Mutating an antibody against an AsnC/Lrp transcription regulator

A small serine at the end of a helix lay at the center of this site, where loops from both antibody chains converged on it. The target was an AsnC/Lrp ligand-binding domain-containing transcription regulator, and the binder was an antibody Fv. All structures and binding outcomes here came from computational prediction, not from measurement.

Target sequence: MILGHRLRLDPAKLGRGLQALLSVQVRPHRRELVGPFVERIRALPESLTVFHLTGPDDYLVHVAVADMTDLQRLVLDEFTSRREVARVETRLIFQQWDCGPMLPPSPTAQTG

Starting design: VH: EVQLVESGGGLVKPGGSLRLSCAASGFTFSSYRMSWVRQTPEKRLEWVATILKDGEPTYFPDSVQGRFTISRDNAKNSLYLQMNSLRAEDTAVYYCARLKLFDDDRDDGSWGQGTTVTVSS VL: DIVMTQTPLSLSVTPGQPASISCKSSQSLSLPYLPDLLNWYLQKPGQSPQLLIYLASNRASGVPDRFSGSGSGTDFTLKISRVEAEDVGVYYCLQVDGRKYTFGGGTKVEIK

Predicted structure:
């Protein structure tokens, strides 16, 4: 099953050489606002991927920006300023390695 | 040159209302969050309201929450503060401010010259 | 609510001598790997406040290098290495958390 094709671009060559993971906790009594929040975050040019997680934080947002000033602005304006956001933890990405292609589980794989 | 010009101050009785305006020029108004800050007769600075660039969200200290509303018209480069149910402790000089938050070139923020609001019987 | 405690309330300084002003926050608003949103302002007699320091330690444009800011977390300091007559006025710190802005109570600086 193939979901599509797309280019893998180097964020640094696009002027977005600083990457981070933002761990986001949503306030318990504001969960009805999460849909609009996630849609807004998905629409940001800085957002690469958004994960909905189990555990103490609700979302993990992979972002790419030009520098620390842009990261600070993004975190302030789009995360910590928002009413539904209880907490944000920023984790800078120093390196990222790609792994091999996704394959079906073995030995029960019937297609490939 | 960046300029912020407040207007609409005056004398008002307790329980009354007043609308302040701020005309902005010399910068891309729609790109910045904007704030109102007041200075009391005792010379304390108190933050009053902030509005993000798209007009939402808005934020207020508990002392004015529910009584004051902040708004903006990005097409007219204008910031507004609607003050209702005014009290004597709201007497102050009200500044329109673009407060510097980030390390942008040539953007040290700006404060207007202020407009005086006096709440007195 | 966040309380900013600014000390001293007033300073009387001989020209050419150093001065130091402290702001302490009742809680840290630091985000990991991001600068603290802490500004210092000077209000000279008859003027609007003017920015001296932003992001705890960065001097604003045209501010002499005798002004320096330091600190992180809850404790912040403004130092003037050699006070001059033009430095007279009231100094304020400002801490920002994205949703709330908190000023210190002010420090009046005068020449004796």
């Amino acid at each position: 099953m193939i979901l599509g094709h797309r280019l893998r671009l180097d964020p640094a060559k696009l002027g977005r050489g600083l990457q981070a993971l933002l761990s986001v906790q949503v306030r318990p009594h504001r969960r009805e606002l999460v849909g609009p929040f996630v849609e807004r975050i998905r629409a940001l040019p800085e957002s690469l991927t958004v994960f909905h997680l189990t555990g103490p934080d609700d979302y993990l947002v992979h972002v790419a920006v030009a520098d620390m000033t842009d990261l600070q602005r993004l975190v302030l304006d789009e995360f910590t300023s928002r009413r539904e956001v209880a907490r944000v933890e920023t984790r800078l990405i120093f390196q990222q390695w790609d792994c091999g292609p996704m394959l079906p589980p073995s030995p029960t794989a019937q297609t490939g | 040159e960046v300029q912020l010009v407040e207007s609409g101050g005056g004398l008002v009785k307790p329980g009354g209302s007043l609308r302040l305006s701020c005309a902005a020029s010399g910068f891309t108004f729609s790109s910045y969050r904007m704030s109102w800050v007041r200075q009391t007769p005792e010379k304390r600075l108190e933050w009053v309201a902030t509005i993000l660039k798209d007009g939402e969200p808005t934020y207020f200290p508990d002392s004015v929450q529910g009584r004051f509303t902040i708004s903006r018209d990005n097409a007219k480069n204008s910031l507004y503060l609607q003050m209702n149910s005014l009290r004597a402790e709201d007497t102050a000089v009200y500044y329109c401010a673009r407060l510097k938050l980030f390390d942008d070139d040539r953007d040290d923020g700006s404060w207007g010259q202020g407009t005086t609001v006096t709440v007195s019987s | 609510d966040i309380v900013m405690t600014q000390t001293p309330l007033s300073l009387s300084v001989t020209p050419g001598q150093p001065a130091s002003i402290s702001c302490k926050s009742s809680q840290s608003l630091s985000l990991p790997y991001l600068p603290d949103l802490l500004n210092w302002y000077l209000q000279k007699p008859g003027q609007s406040p003017q920015l001296l320091i932003y992001l705890a330690s960065n001097r604003a444009s045209g501010v002499p290098d005798r002004f320096s800011g330091s600190g992180s977390g809850t404790d912040f300091t403004l130092k003037i290495s050699r006070v001059e007559a033009e430095d007279v006025g009231v100094y304020y710190c400002l801490q920002v958390d994205g949703r709330k802005y908190t000023f210190g109570g002010g420090t009046k600086v005068e020449i004796k």

Numbering runs sequentially along each chain, and antibody residues are marked VH or VL. The serine was target Ser81. Before it ran a helix bearing target Gln72, Arg73, Leu76 and Asp77, and after it came a loop with Arg82 and Arg83. Each mutant was made from, and compared with, the best design so far, called the working design.

The first mutant was VH Pro57→Leu + Thr58→Tyr + Asp103→Tyr + Asp104→Trp. VH Pro57 had rested on target Arg82 and VH Asp104 had formed a salt bridge with target Arg73, while the other two only grazed the target. Predicted binding was far weaker, and no reliable complex emerged. Trading a salt bridge for bulk may have hurt, but no single mutation could be blamed.

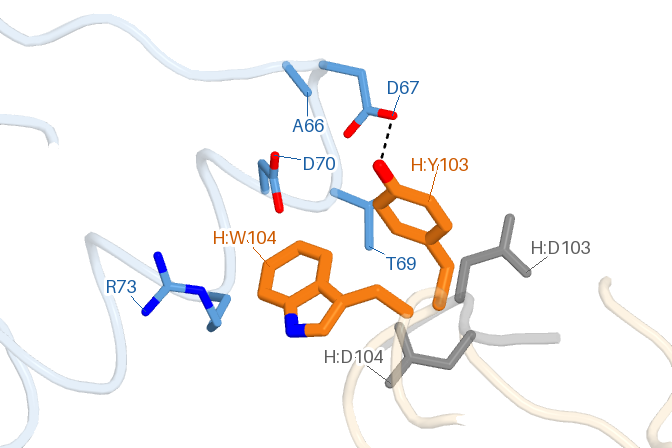
VH Asp103→Tyr and Asp104→Trp near target Thr69, Asp70 and Arg73, with old side chains gray, new ones orange and target residues blue. The close-ups each come from a single predicted structure, whose polar contacts are dashed; the discussion ignores those that don't recur across predictions.

VL Pro35→Glu changed a residue that lay against target Gln72 and hydrogen-bonded to it through the backbone. The mutation was predicted to be tolerated, with no real gain. Glutamate lost the packing but kept the backbone bond, suggesting that the proline ring was dispensable. Proline stayed.

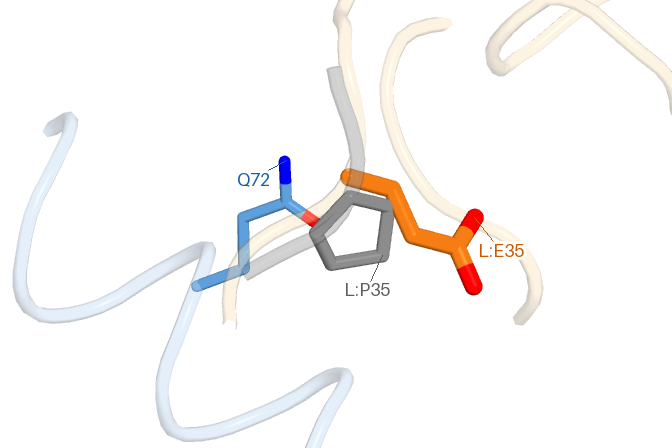
VL Pro35→Glu beside target Gln72.

Next came VH Pro57→Val + VL Tyr33→Phe + VL Asp97→Leu + VL Lys100→Thr. The proline had touched target Arg82 and the tyrosine target Leu92. The aspartate skimmed target Leu76 and Thr80, and the lysine had no consistent partner. Predicted affinity was lower, and the uncertain placement of the antibody left the cause open.

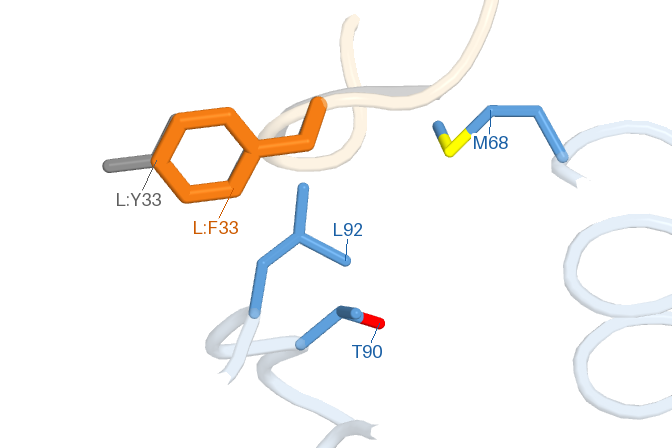
VL Tyr33→Phe near target Met68, Thr90 and Leu92.

VH Glu56→Asp shortened an acidic side chain that just reached target Arg82. Predicted binding was essentially unchanged. Aspartate made the same marginal contact, so length seemed to matter little in this setting, and the mutation was set aside.

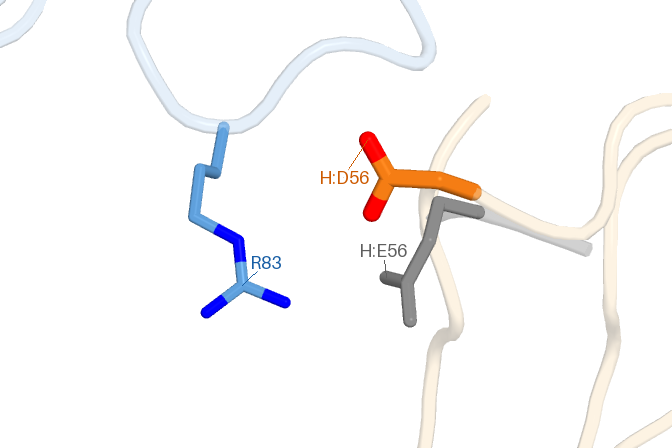
VH Glu56→Asp near target Arg83.

In VH Arg33→Ser + VH Leu52→Gly + VL Tyr33→Val + VL Asp97→Leu, the arginine had the most contacts at stake: it lay on target Leu76, paired with Asp77 and hydrogen-bonded to Ser81. VL Tyr33 touched target Leu92, and the other two made glancing contacts. The set was predicted to be severely damaging and gave no credible binding mode. Removing the arginine was a plausible cause, though not an isolated one.

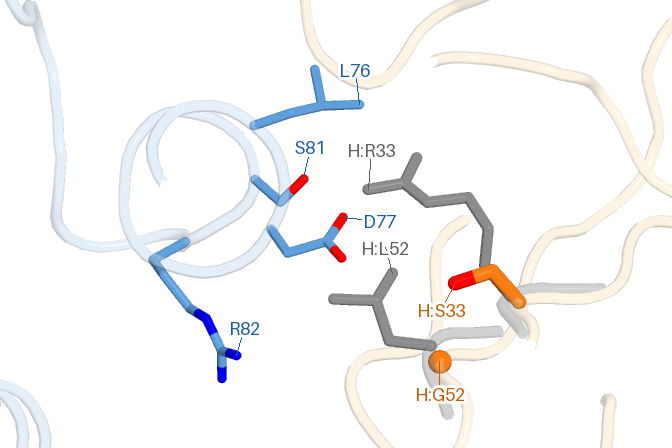
VH Arg33→Ser and Leu52→Gly, overlaid on the earlier complex, with target Leu76, Asp77, Ser81 and Arg82.

VH Leu101→Ala + VH Asp104→Glu + VL Pro35→Ala + VL Asp97→Gly altered the salt bridge to target Arg73, the contact with Gln72 and light touches around Leu76. Predicted affinity was much lower, again without a dependable structure. Changing several residues in these loops may have disturbed their shapes.

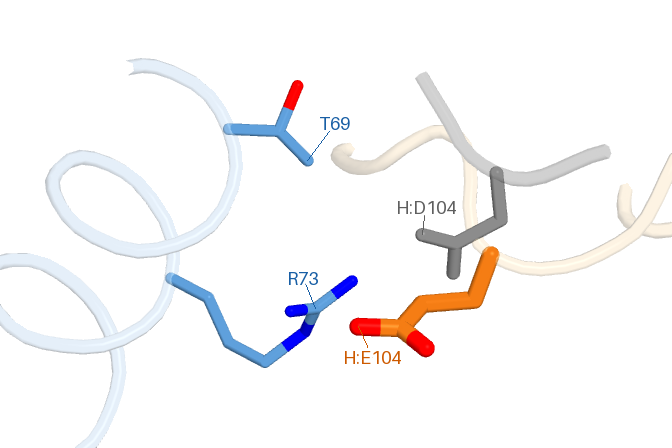
VH Asp104→Glu, overlaid on the earlier complex, with target Thr69 and Arg73.

VL Asp97→Leu was then made alone, at a position that only brushed target Leu76 and Thr80. It was predicted to weaken binding, and the complex could not be placed with confidence. Such faint contacts did not explain the loss, so the aspartate may have been supporting its own loop. This mutation could have contributed to both earlier mutants that contained it.

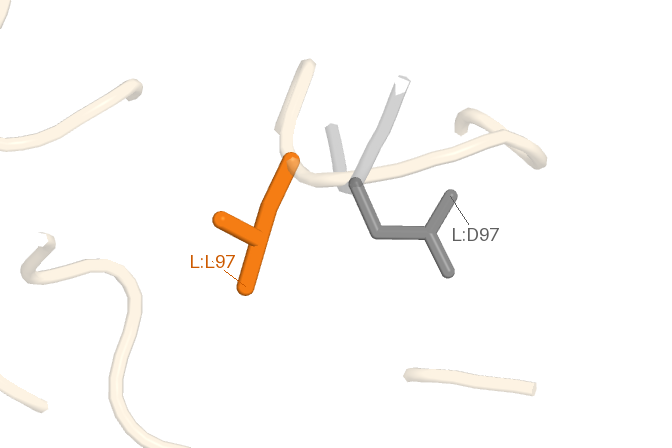
VL Asp97→Leu, with no target residue near enough to be drawn.

VL Leu34→Tyr replaced a side chain nestled against target Leu71, Gln72 and Val75. Predicted binding was stronger. Tyrosine gave up Val75 but kept the other two, reached target Met68 and Thr90, and hydrogen-bonded to Thr90. Elsewhere, VH Asp54 gained a salt bridge with target Arg82. A longer ring with a polar tip probably suited this largely hydrophobic patch edged by a threonine. The mutant became the working design.

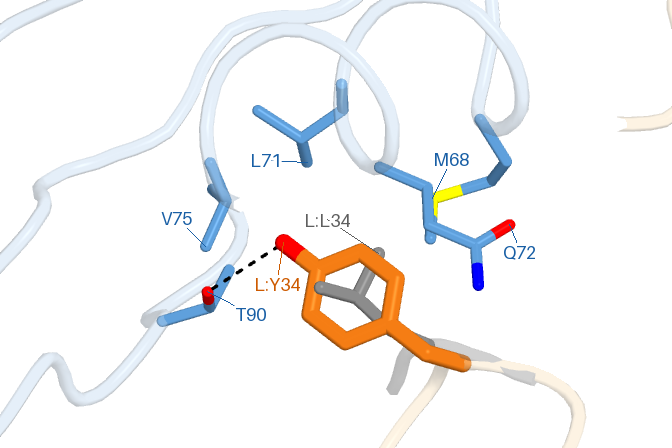
VL Leu34→Tyr among target Met68, Leu71, Gln72, Val75 and Thr90.

VH Leu52→Thr changed a residue that now sat against target Ser81. Predicted affinity was far lower, and no trustworthy complex formed. The shorter, more polar threonine probably could not supply leucine's packing at the center of the site. The earlier glycine, although made alongside other mutations, fitted that reading.

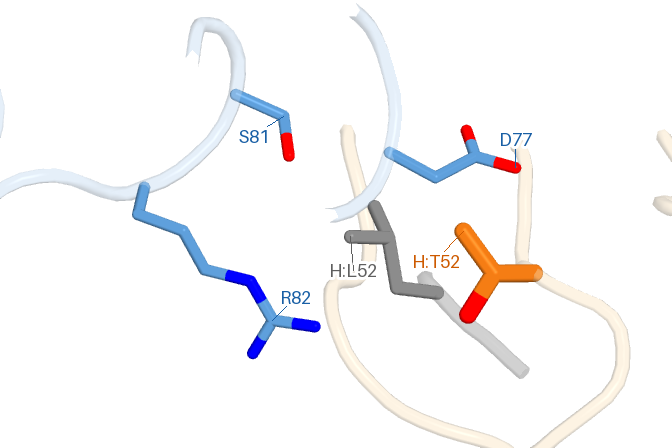
VH Leu52→Thr near target Asp77, Ser81 and Arg82.

VH Tyr59→Asp removed a ring that leaned on target Ser81 and hydrogen-bonded to its backbone. The mutation was predicted to be advantageous. Aspartate formed a salt bridge with target Arg27, and nearby contacts shifted: VH Leu52 met target Arg82, while VH Pro57 and Thr58 let go of target Arg82 and Arg83. Target Arg27 had been close to the likewise positive VL Arg99, so a negative charge there was probably worth more than the lost contacts. The mutation was carried forward.

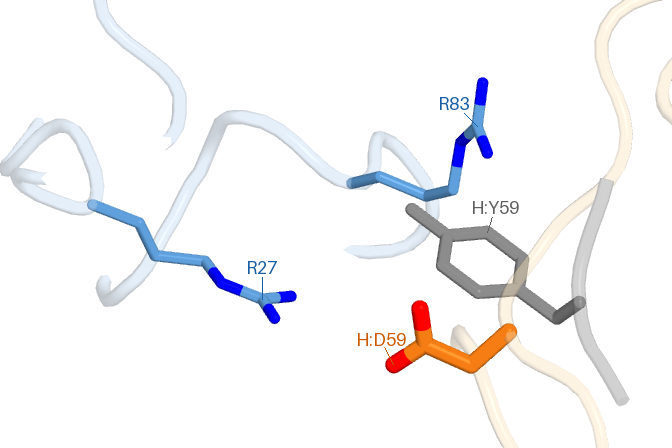
VH Tyr59→Asp near target Arg27 and Arg83, with the previous binder overlaid on the new complex.

VH Arg33→Glu reversed the charge of the residue engaging target Leu76, Asp77 and Ser81. Predicted binding was much weaker. Glutamate kept none of those interactions and put a negative charge beside target Asp77, and the salt bridge from VH Asp59 to target Arg27 also disappeared. Attraction had apparently become repulsion. Acidity that suited one part of the site did not suit this one.

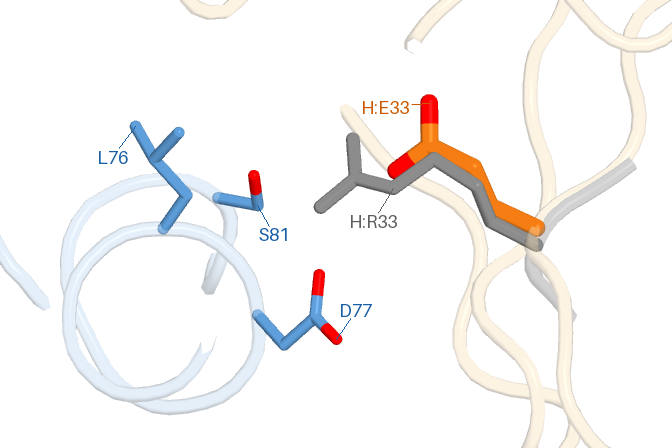
VH Arg33→Glu facing target Leu76, Asp77 and Ser81.

VH Phe102→Ser took away a ring spread across target Gln72, Arg73 and Leu76. Predicted affinity stayed about level. Serine hardly reached the helix, but VH Leu101 now packed against target Leu76 and made a backbone hydrogen bond to Gln72, while VL Pro35 lost its hold on target Gln72. The neighboring leucine may have compensated for the missing ring. Phenylalanine was retained.

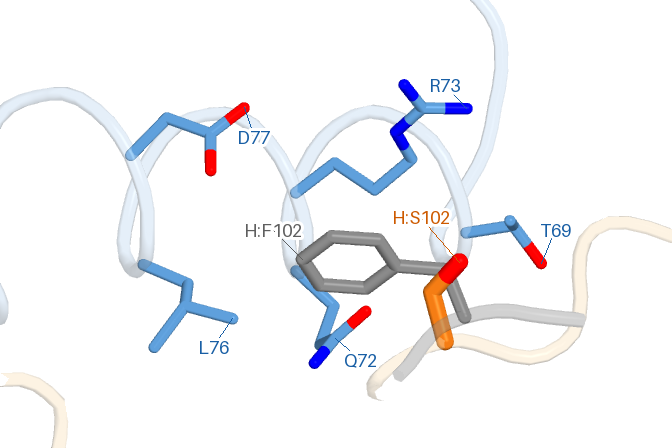
VH Phe102→Ser over target Gln72, Arg73 and Leu76.

VH Lys53→Ser removed a lysine that had paired with target Glu78 at the start but by now only grazed Asp77 and Glu78. The change was predicted to be tolerated. Serine found no steady partner, implying that the lysine had been contributing little. The working design was unchanged.

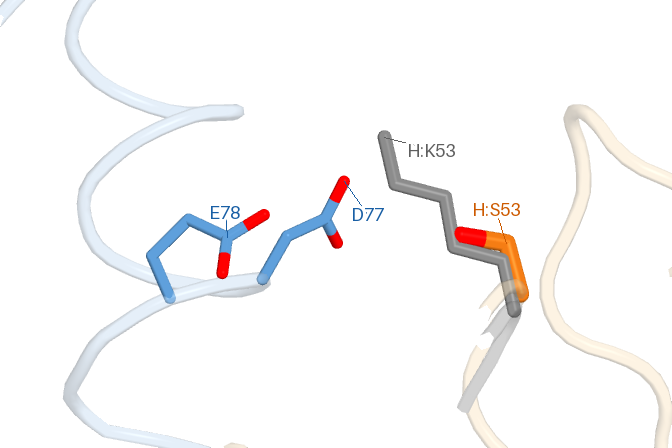
VH Lys53→Ser near target Asp77 and Glu78.

VH Lys53→Trp + VH Glu56→Asp + VH Thr58→Met + VL Arg99→Lys followed. The VH residues had all been marginal, the lysine near target Asp77 and Glu78 and the others along Ser81 to Arg83. VL Arg99 had touched target Ser81 and hydrogen-bonded to the backbone of Thr80 and Val85. The combination was predicted to strengthen binding and became the working design.

VH Trp53 hydrogen-bonded to target Glu78, and VH Met58 lay against target Ser81. VH Asp56 formed salt bridges with target Arg82 and Arg83, despite approaching Glu84. VL Lys99 kept the backbone bonds and added one to target Arg82, while VH Asp59 gained a salt bridge with target Arg30. A closer fit to the arginine-rich loops was a likely reason, but no mutation could take the credit alone. VH Glu56→Asp by itself had been neutral in the starting design.

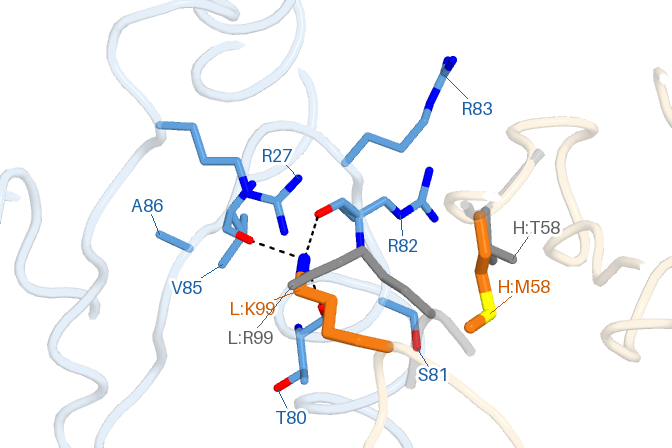
VL Arg99→Lys and VH Thr58→Met near target Arg27, Thr80, Ser81, Arg82, Arg83 and Val85.

VL Tyr33→Met replaced a ring resting on target Thr90 and Leu92. Predicted binding was comparable. Methionine covered the same residues, suggesting that this strand needed hydrophobic contact more than an aromatic ring. Tyrosine stayed.

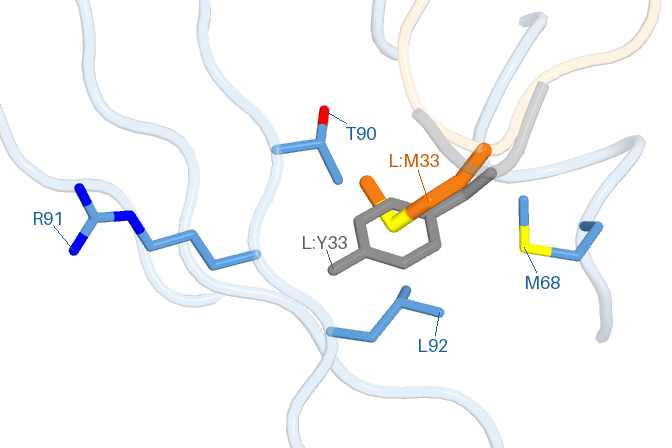
VL Tyr33→Met beside target Met68, Thr90 and Leu92.

VL Leu37→Ile moved the branch point of a side chain lying against target Leu76. Predicted affinity was neither clearly higher nor lower. Isoleucine only skimmed target Gln72 and Leu76, so snug packing here seemed to count for little. Leucine was kept.

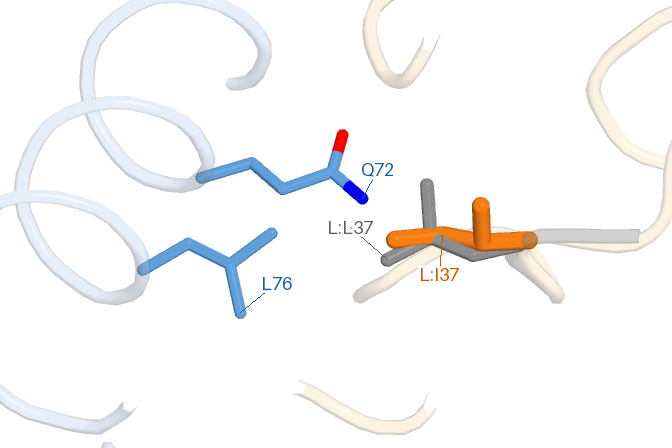
VL Leu37→Ile near target Gln72 and Leu76.

The best design overall carried VH Lys53→Trp + Glu56→Asp + Thr58→Met + Tyr59→Asp and VL Leu34→Tyr + Arg99→Lys. Its predicted binding was far stronger than that of the starting design, and its interface was modelled with confidence.

Final design: VH: EVQLVESGGGLVKPGGSLRLSCAASGFTFSSYRMSWVRQTPEKRLEWVATILWDGDPMDFPDSVQGRFTISRDNAKNSLYLQMNSLRAEDTAVYYCARLKLFDDDRDDGSWGQGTTVTVSS VL: DIVMTQTPLSLSVTPGQPASISCKSSQSLSLPYYPDLLNWYLQKPGQSPQLLIYLASNRASGVPDRFSGSGSGTDFTLKISRVEAEDVGVYYCLQVDGKKYTFGGGTKVEIK

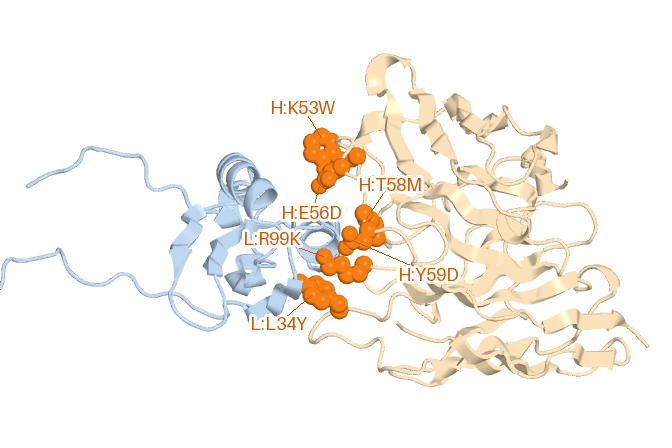
The whole final complex, with the target pale blue, the binder pale orange and side chains that differ from the start as orange spheres.

The predictions favored a binder that matched the site's charges patch by patch. They favored arginine at VH 33, facing target Asp77 and Ser81, and aspartate at VH 59, facing target Arg27 and Arg30. The final model also paired VH Asp54 and Asp56 with the target's Arg82–Arg83 loop and VH Asp104 and Asp105 with target Arg73, and used a basic residue at VL 99 to bond to the target backbone, though the need for these was not isolated. For packing, the predictions favored leucine at VH 52, against target Ser81, and tyrosine at VL 34, reaching from target Met68 and Leu71 to Thr90. VH 53 and 102 and VL 33, 35 and 37 each accepted a substitution. The changes to avoid were an acid at VH 33, a small side chain at VH 52 and loss of VL Asp97, which appeared to matter despite scarcely meeting the target.